Scientist: The target is a hemerythrin domain-containing protein from Parasphingopyxis.

Target sequence: MRRCGGVREYSMFSNAAKLRVEHHEIAALLMQLEVAVMQAEPMPEQQLVVLRNDLARVLTAHLAFEDEVVYPELLRHPDPSIASLAREFQSEMGGLANRFAQYSSHWTASRVENDWAGFCRATKAMIAGFNERVAREDRELYALLDRLRREAA

Starting minibinder: GTEEIARELEELLEELLRKAERGEEIDAKETFRRLYRIFQRAKRNPGIPERVRKVVQQLILGRQQYKYTKDDEAFERVLKKLLRELRA

Computed backbone of the complex, before any changes:
């Protein structure tokens, strides 16, 4: 039986690179979606379905990794400011995952087809919410992870 | 400034068109990185001419359409059109 405590903690510090890659992938999909909903005419249905499915896949995997790997490690940190920030982000991410699921479930292909303007408004709001969270993570979480890496060195 | 954003966009379009005409492989990751930077700078800068904003948006849509269709000739036509519009 192998114990990977030190390896797991080192992997958490290296997870910042993984998280940044996933943030860039999400940002690319959000950029494409944002431009699509700026247009007066709907994007062809199949192209939009592919884009939305790609976003859901990448975002779901990203949130699952953070919930199952990253935040449990931070919550166990002996510095209570680190654990407190981790709780705040975990709560916010869970709320964002639920809001994204509700958005995705509501905006079936039929509803998008029948109410393009409503879809555009909801999508712009969803994009704004994700962009704000990414900015907070970059400013707060990554700064914390950088500090932890420097202190471990 | 605003002139630098337009210049970077023109350089990107010229490079993409050149590669498409020669059948050379386009580096998707590097192209995304450049286009994302241009898009964000254009969003943050209200002084950007509408012509430039439109070309950025249309290139993003054209790349997405190309990802779906794999139609090299259609993508080349888009690139030529966008270069003309940018230079107008």
């Amino acid at each position: 039986m192998r114990r990977c405590g030190g390896v797991r903690e080192y992997s958490m510090f290296s997870n910042a690179a993984k998280l940044r890659v996933e943030h860039h992938e999400i940002a690319a999909l959000l950029m494409q979606l944002e431009v699509a909903v700026m247009q007066a005419e709907p994007m062809p249905e199949q192209q939009l379905v592919v884009l939305r499915n790609d976003l859901a896949r990448v975002l779901t995997a990203h949130l699952a990794f953070e919930d199952e790997v990253v935040y449990p490690e931070l919550l166990r940190h002996p510095d209570p400011s680190i654990a407190s920030l981790a709780r705040e982000f975990q709560s916010e991410m869970g709320g964002l995952a639920n809001r994204f699921a509700q958005y995705s479930s509501h905006w079936t292909a039929s509803r998008v087809e029948n109410d393009w303007a409503g879809f555009c408004r909801a999508t712009k709001a969803m994009i704004a919410g994700f962009n704000e969270r990414v900015a907070r993570e970059d400013r707060e979480l990554y700064a914390l992870l950088d500090r932890l890496r420097r202190e471990a060195a | 400034g605003t002139e630098e954003i337009a210049r970077e966009l023109e350089e990107l379009l010229e490079e993409l068109l050149r590669k498409a005409e020669r059948g050379e492989e386009i580096d998707a990751k590097e192209t995304f990185r450049r286009l994302y930077r241009i898009f964000q700078r254009a969003k943050r800068n209200p002084g950007i001419p509408e012509r430039v904003r439109k070309v950025v948006q249309q290139l993003i849509l054209g790349r997405q359409q190309y990802k779906y269709t794999k139609d090299d000739e259609a993508f080349e036509r888009v690139l030529k059109k966008l270069l003309r519009e940018l230079r107008a």

All structures and binding effects here are computed, and confirming them would take experiments.

What does the binder edit Q57A do?

Colleague: It is expected to hurt. Gln57, on the binder's third helix, rests against target Val35, and with alanine there the binder has no reliably predicted placement. Losing that contact may be the cause. The starting design remains the reference.

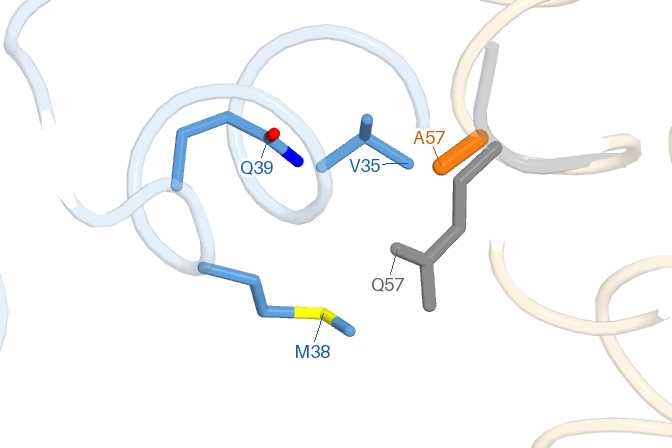
Q57A beside target Val35, Met38 and Gln39, with the old side chain gray, the new one orange and target residues blue. The close-ups each come from a single predicted structure, whose polar contacts are dashed; the text counts only contacts that most of the models share.

Scientist: What about F39M, on the second helix?

Colleague: That is expected to reduce affinity sharply. Binder Phe39 lies against target Met31 and Val35, a hydrophobic patch on a helix, whereas the variant cannot be placed with confidence. Methionine is also hydrophobic, but its flexible chain may be a poor substitute for a broad, rigid ring.

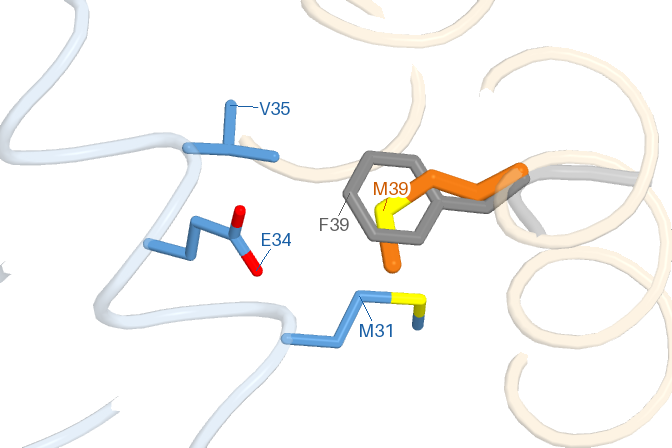
F39M laid onto the reference pose, with target Met31, Glu34 and Val35.

Scientist: And Y68V?

Colleague: This edit is expected to help. On the binder's third helix, Tyr68 meets target Gln46 and Gln47, while valine meets target Val50. Pairing two compact nonpolar side chains plausibly suits this spot better than a bulky ring does. This variant becomes the reference.

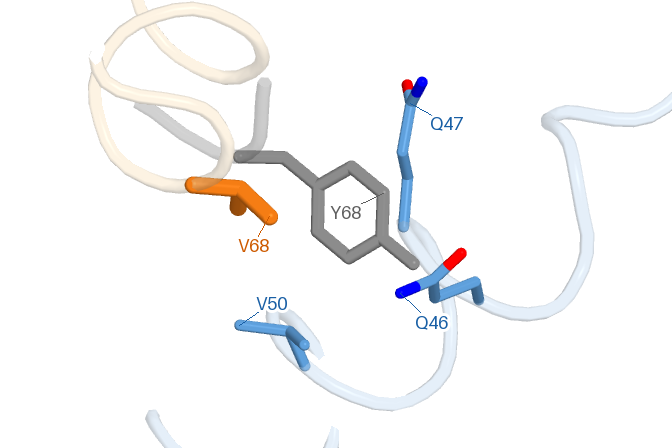
Y68V with target Gln46, Gln47 and Val50.

Scientist: How does L61I fare on that background?

Colleague: It is expected to hurt badly. Leu61, in the binder's third helix, touches target Val35 and the loop residue Gln39. So does isoleucine, so the contacts don't explain the loss. Branching nearer the backbone might spoil the fit.

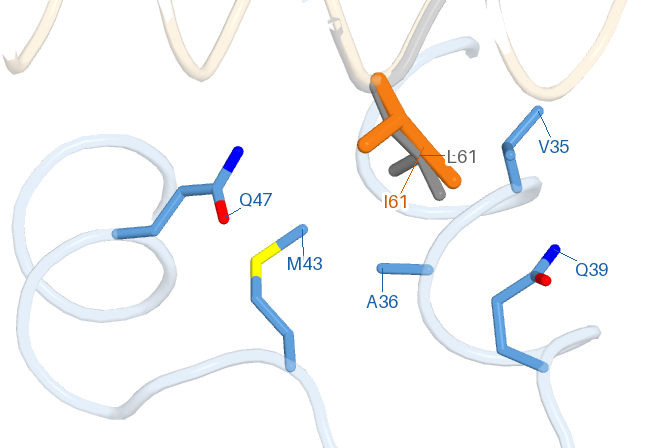
L61I with target Val35, Ala36, Gln39, Met43 and Gln47.

Scientist: What happens next door, with I60M?

Colleague: Expect it to reduce affinity greatly. Binder Ile60 sits against target Met31, Gln32 and Val35, at the heart of the site, and methionine leaves the binding arrangement uncertain. The compact, branched shape may matter as much as the hydrophobicity.

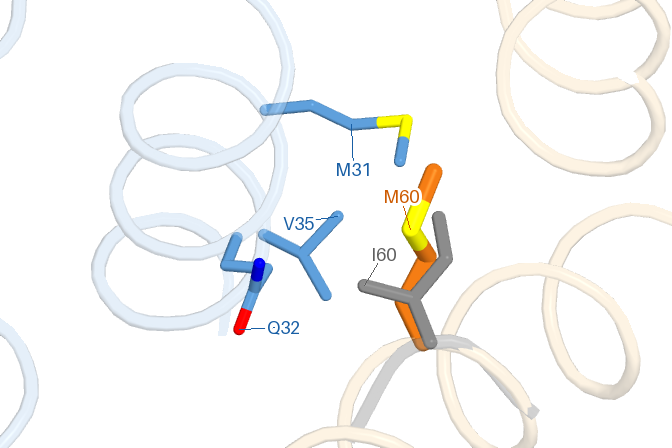
I60M laid onto the reference pose, with target Met31, Gln32 and Val35.

Scientist: And F39M, now that the binder carries Val68?

Colleague: Again it is expected to hurt severely. In this reference, binder Phe39 spans target Met31, Glu34, Val35 and Met38, and the methionine variant still has no dependable placement. The gain from Y68V apparently cannot make up for losing the ring.

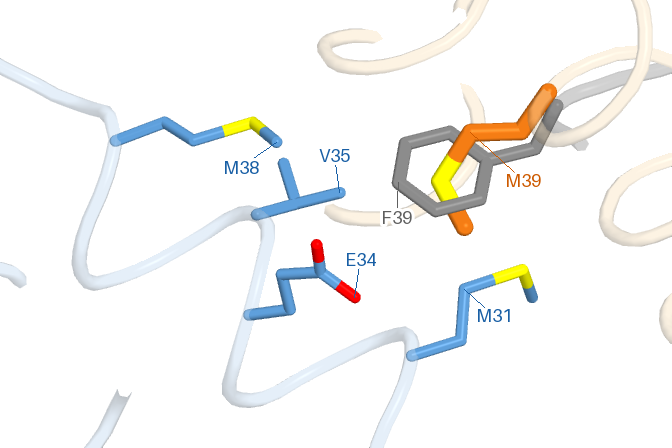
F39M laid onto the reference pose, with target Met31, Glu34, Val35 and Met38.

Scientist: What does Y36I do?

Colleague: It is expected to reduce affinity. Tyr36, on the binder's second helix, covers target Ala27 and Met31. Isoleucine keeps the methionine contact but trades target Ala27 for Ala28. A flat ring may fit this surface better than a branched chain.

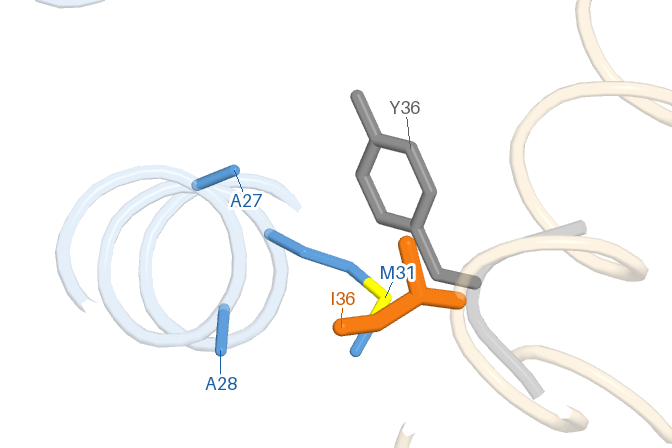
Y36I with target Ala27, Ala28 and Met31.

Scientist: How about K43E?

Colleague: That is expected to hurt a great deal. Lys43, on the binder's second helix, forms a salt bridge with target Glu34, and no clear complex emerges with glutamate in its place. Reversing the charge probably turns attraction into repulsion.

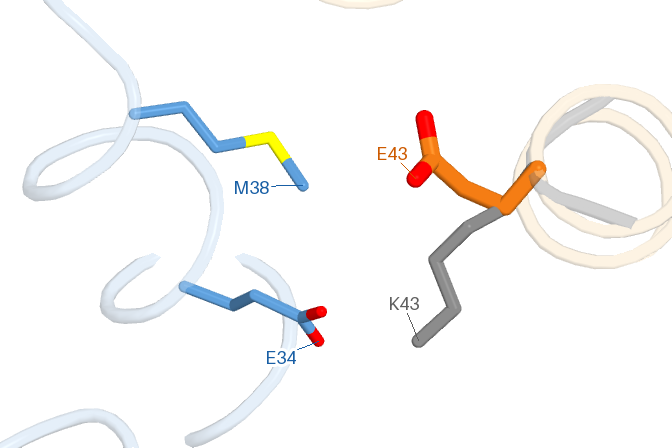
K43E laid onto the reference pose, with target Glu34 and Met38.

Scientist: Suppose F39L, L61Q and Q64N come together?

Colleague: Together they are expected to reduce affinity steeply, and the binder sits differently. Binder residue 39 leaves the patch around target Met31 and Val35 for Ala28 and Gln32. Binder residue 61 moves from target Val35 and Gln39 to His23 and His24, and hydrogen bonds to target Asp138. On the binder's third helix, Gln64 only grazes target Gln32, Met43, Gln47 and Leu51, while its replacement grazes target Ala27 and Asn131. The new contacts seem a poor exchange for the original packing, though no single edit can be blamed.

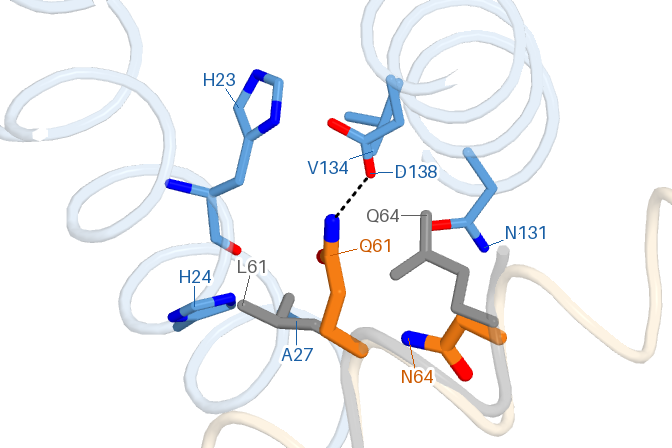
L61Q and Q64N, with the old binder laid onto the new pose, beside target His23, His24, Ala27, Asn131, Val134 and Asp138.

Scientist: What about K43Y?

Colleague: It is expected to hurt heavily. Tyrosine cannot reproduce the salt bridge from binder Lys43 to target Glu34, and the binder's position becomes uncertain. Since neutral and acidic replacements both fare poorly, the positive charge itself probably matters.

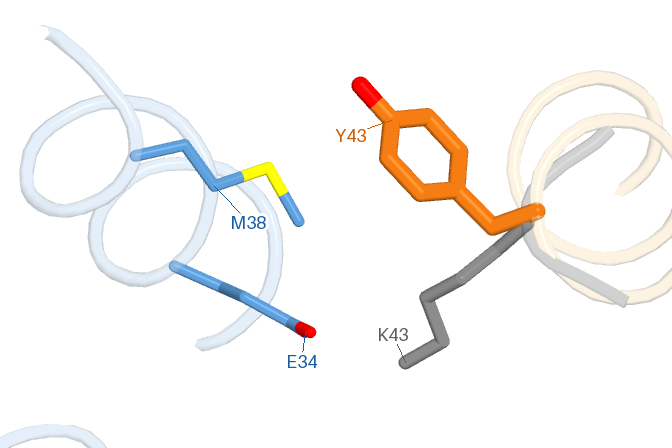
K43Y laid onto the reference pose, with target Glu34 and Met38.

Scientist: And L61E?

Colleague: This edit is expected to reduce affinity by a wide margin. Binder Leu61 nestles against target Val35 and Gln39, while the glutamate variant finds no convincing placement. Burying a charge beside valine is likely costly, and L61I suggests that shape counts here too.

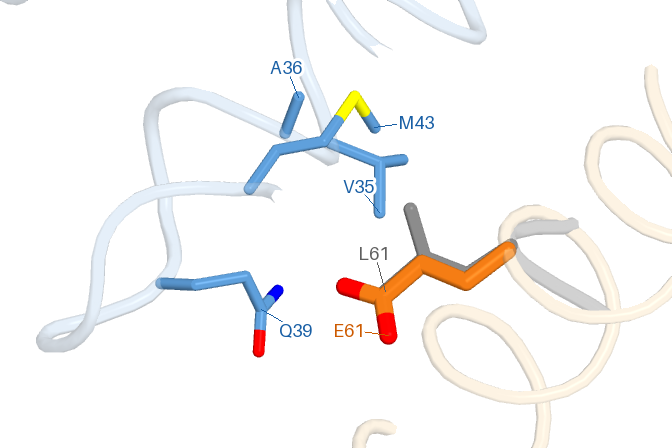
L61E laid onto the reference pose, with target Val35, Ala36, Gln39 and Met43.

Scientist: How does Q57N compare with the reference?

Colleague: It is expected to hurt greatly. Here binder Gln57 both touches target Val35 and hydrogen bonds to target Gln39. With asparagine, the docking is unresolved. The amide remains, but on a chain one carbon shorter it may not reach its partner.

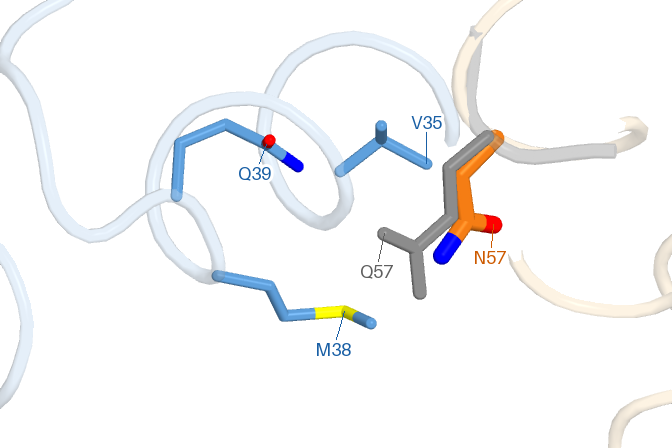
Q57N with target Val35, Met38 and Gln39.

Scientist: What does Y36H do?

Colleague: It is expected to enhance affinity strongly. Binder His36 lies against target Ala27 and Met31 just as tyrosine does, so the contacts alone don't account for the gain. Taken with Y36I, it suggests that a flat ring suits this spot and a smaller one suits it better. The reference now carries Y36H and Y68V.

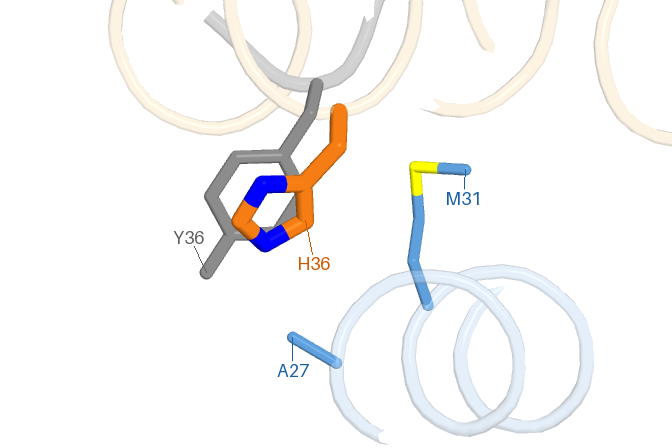
Y36H with target Ala27 and Met31.

Scientist: What about Q57A, R63A and Q64V together?

Colleague: The combination is expected to help. All lie on the binder's third helix. Gln64 only brushes target Gln32, Met43, Gln47, Val50 and Leu51, whereas valine settles against target Gln32 and Met43. Binder Ala57 loses the hydrogen bond to target Gln39 and scarcely reaches Val35. Binder residue 63 has no lasting target contact before or after. Firmer packing by valine could outweigh the loss at 57, since Q57A alone is expected to hurt the starting design, but no variant isolates the source of the gain. All three edits join the reference.

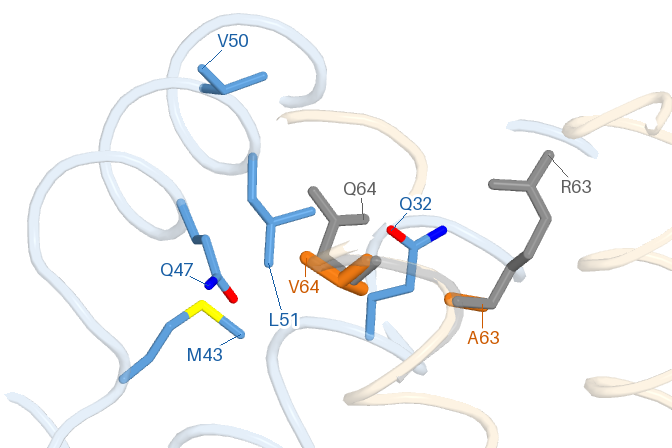
Q64V and R63A with target Gln32, Met43, Gln47, Val50 and Leu51.

Scientist: And K29I, L35K and L61Y together?

Colleague: They are expected to reduce affinity drastically. On the binder's second helix, Lys29 forms a salt bridge with target Glu25 and Leu35 leans on target Met31, while binder Leu61 still meets target Val35 and Gln39. The variant yields no trustworthy complex. A lost charge pair, a new charge in the hydrophobic patch and extra bulk at 61 could each contribute, but their effects cannot be separated. The reference stays as it is.

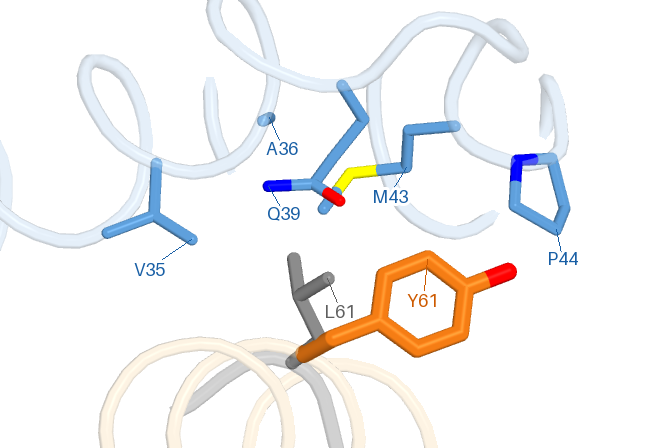
L61Y laid onto the reference pose, with target Val35, Ala36, Gln39, Met43 and Pro44.

Scientist: Which design comes out best overall?

Colleague: The one carrying Y36H, Q57A, R63A, Q64V and Y68V. These edits are expected to enhance affinity greatly over the start, and the interface is predicted with confidence.

Its sequence is: GTEEIARELEELLEELLRKAERGEEIDAKETFRRLHRIFQRAKRNPGIPERVRKVVAQLILGAVQYKVTKDDEAFERVLKKLLRELRA

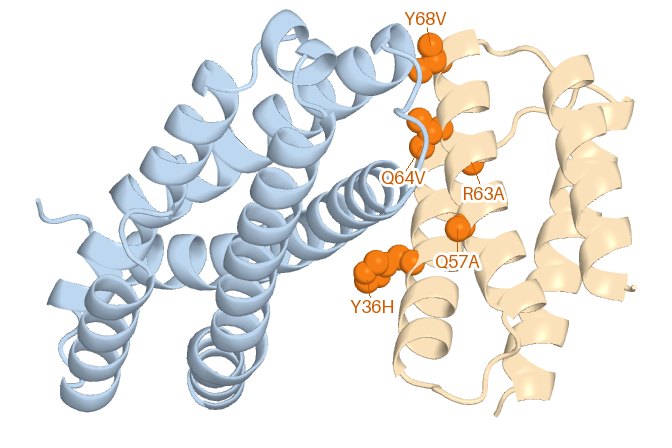
The whole final complex, with the target pale blue, the binder pale orange and side chains that differ from the start as orange spheres.

Scientist: So what does this target want from a binder?

Colleague: The predictions favor closely fitted hydrophobic side chains around target Met31 and Val35. The binder supplies Phe39, Ile60 and Leu61, supported by Leu35, with its Phe32 against target Gln32. They also favor histidine's small ring at binder position 36, over target Ala27 and Met31, and a compact valine at 68, against target Gln47 and Val50. Binder Gln65 meets that same glutamine. Binder Val64 appears to suit target Gln32 and Met43, though its evidence comes only from a combined variant.

Around this core, binder Lys29, Lys43 and Lys67 pair with target Glu25, Glu34 and Asp54 respectively, and the case for a positive charge is clearest at 43. The predictions argue against removing that charge, giving up the rings at binder positions 36 and 39, shortening binder Gln57 on its own, or putting a charge into the core. Even mild-looking edits such as I60M and L61I are expected to hurt badly, so the core appears to need a matching shape as well as hydrophobic character.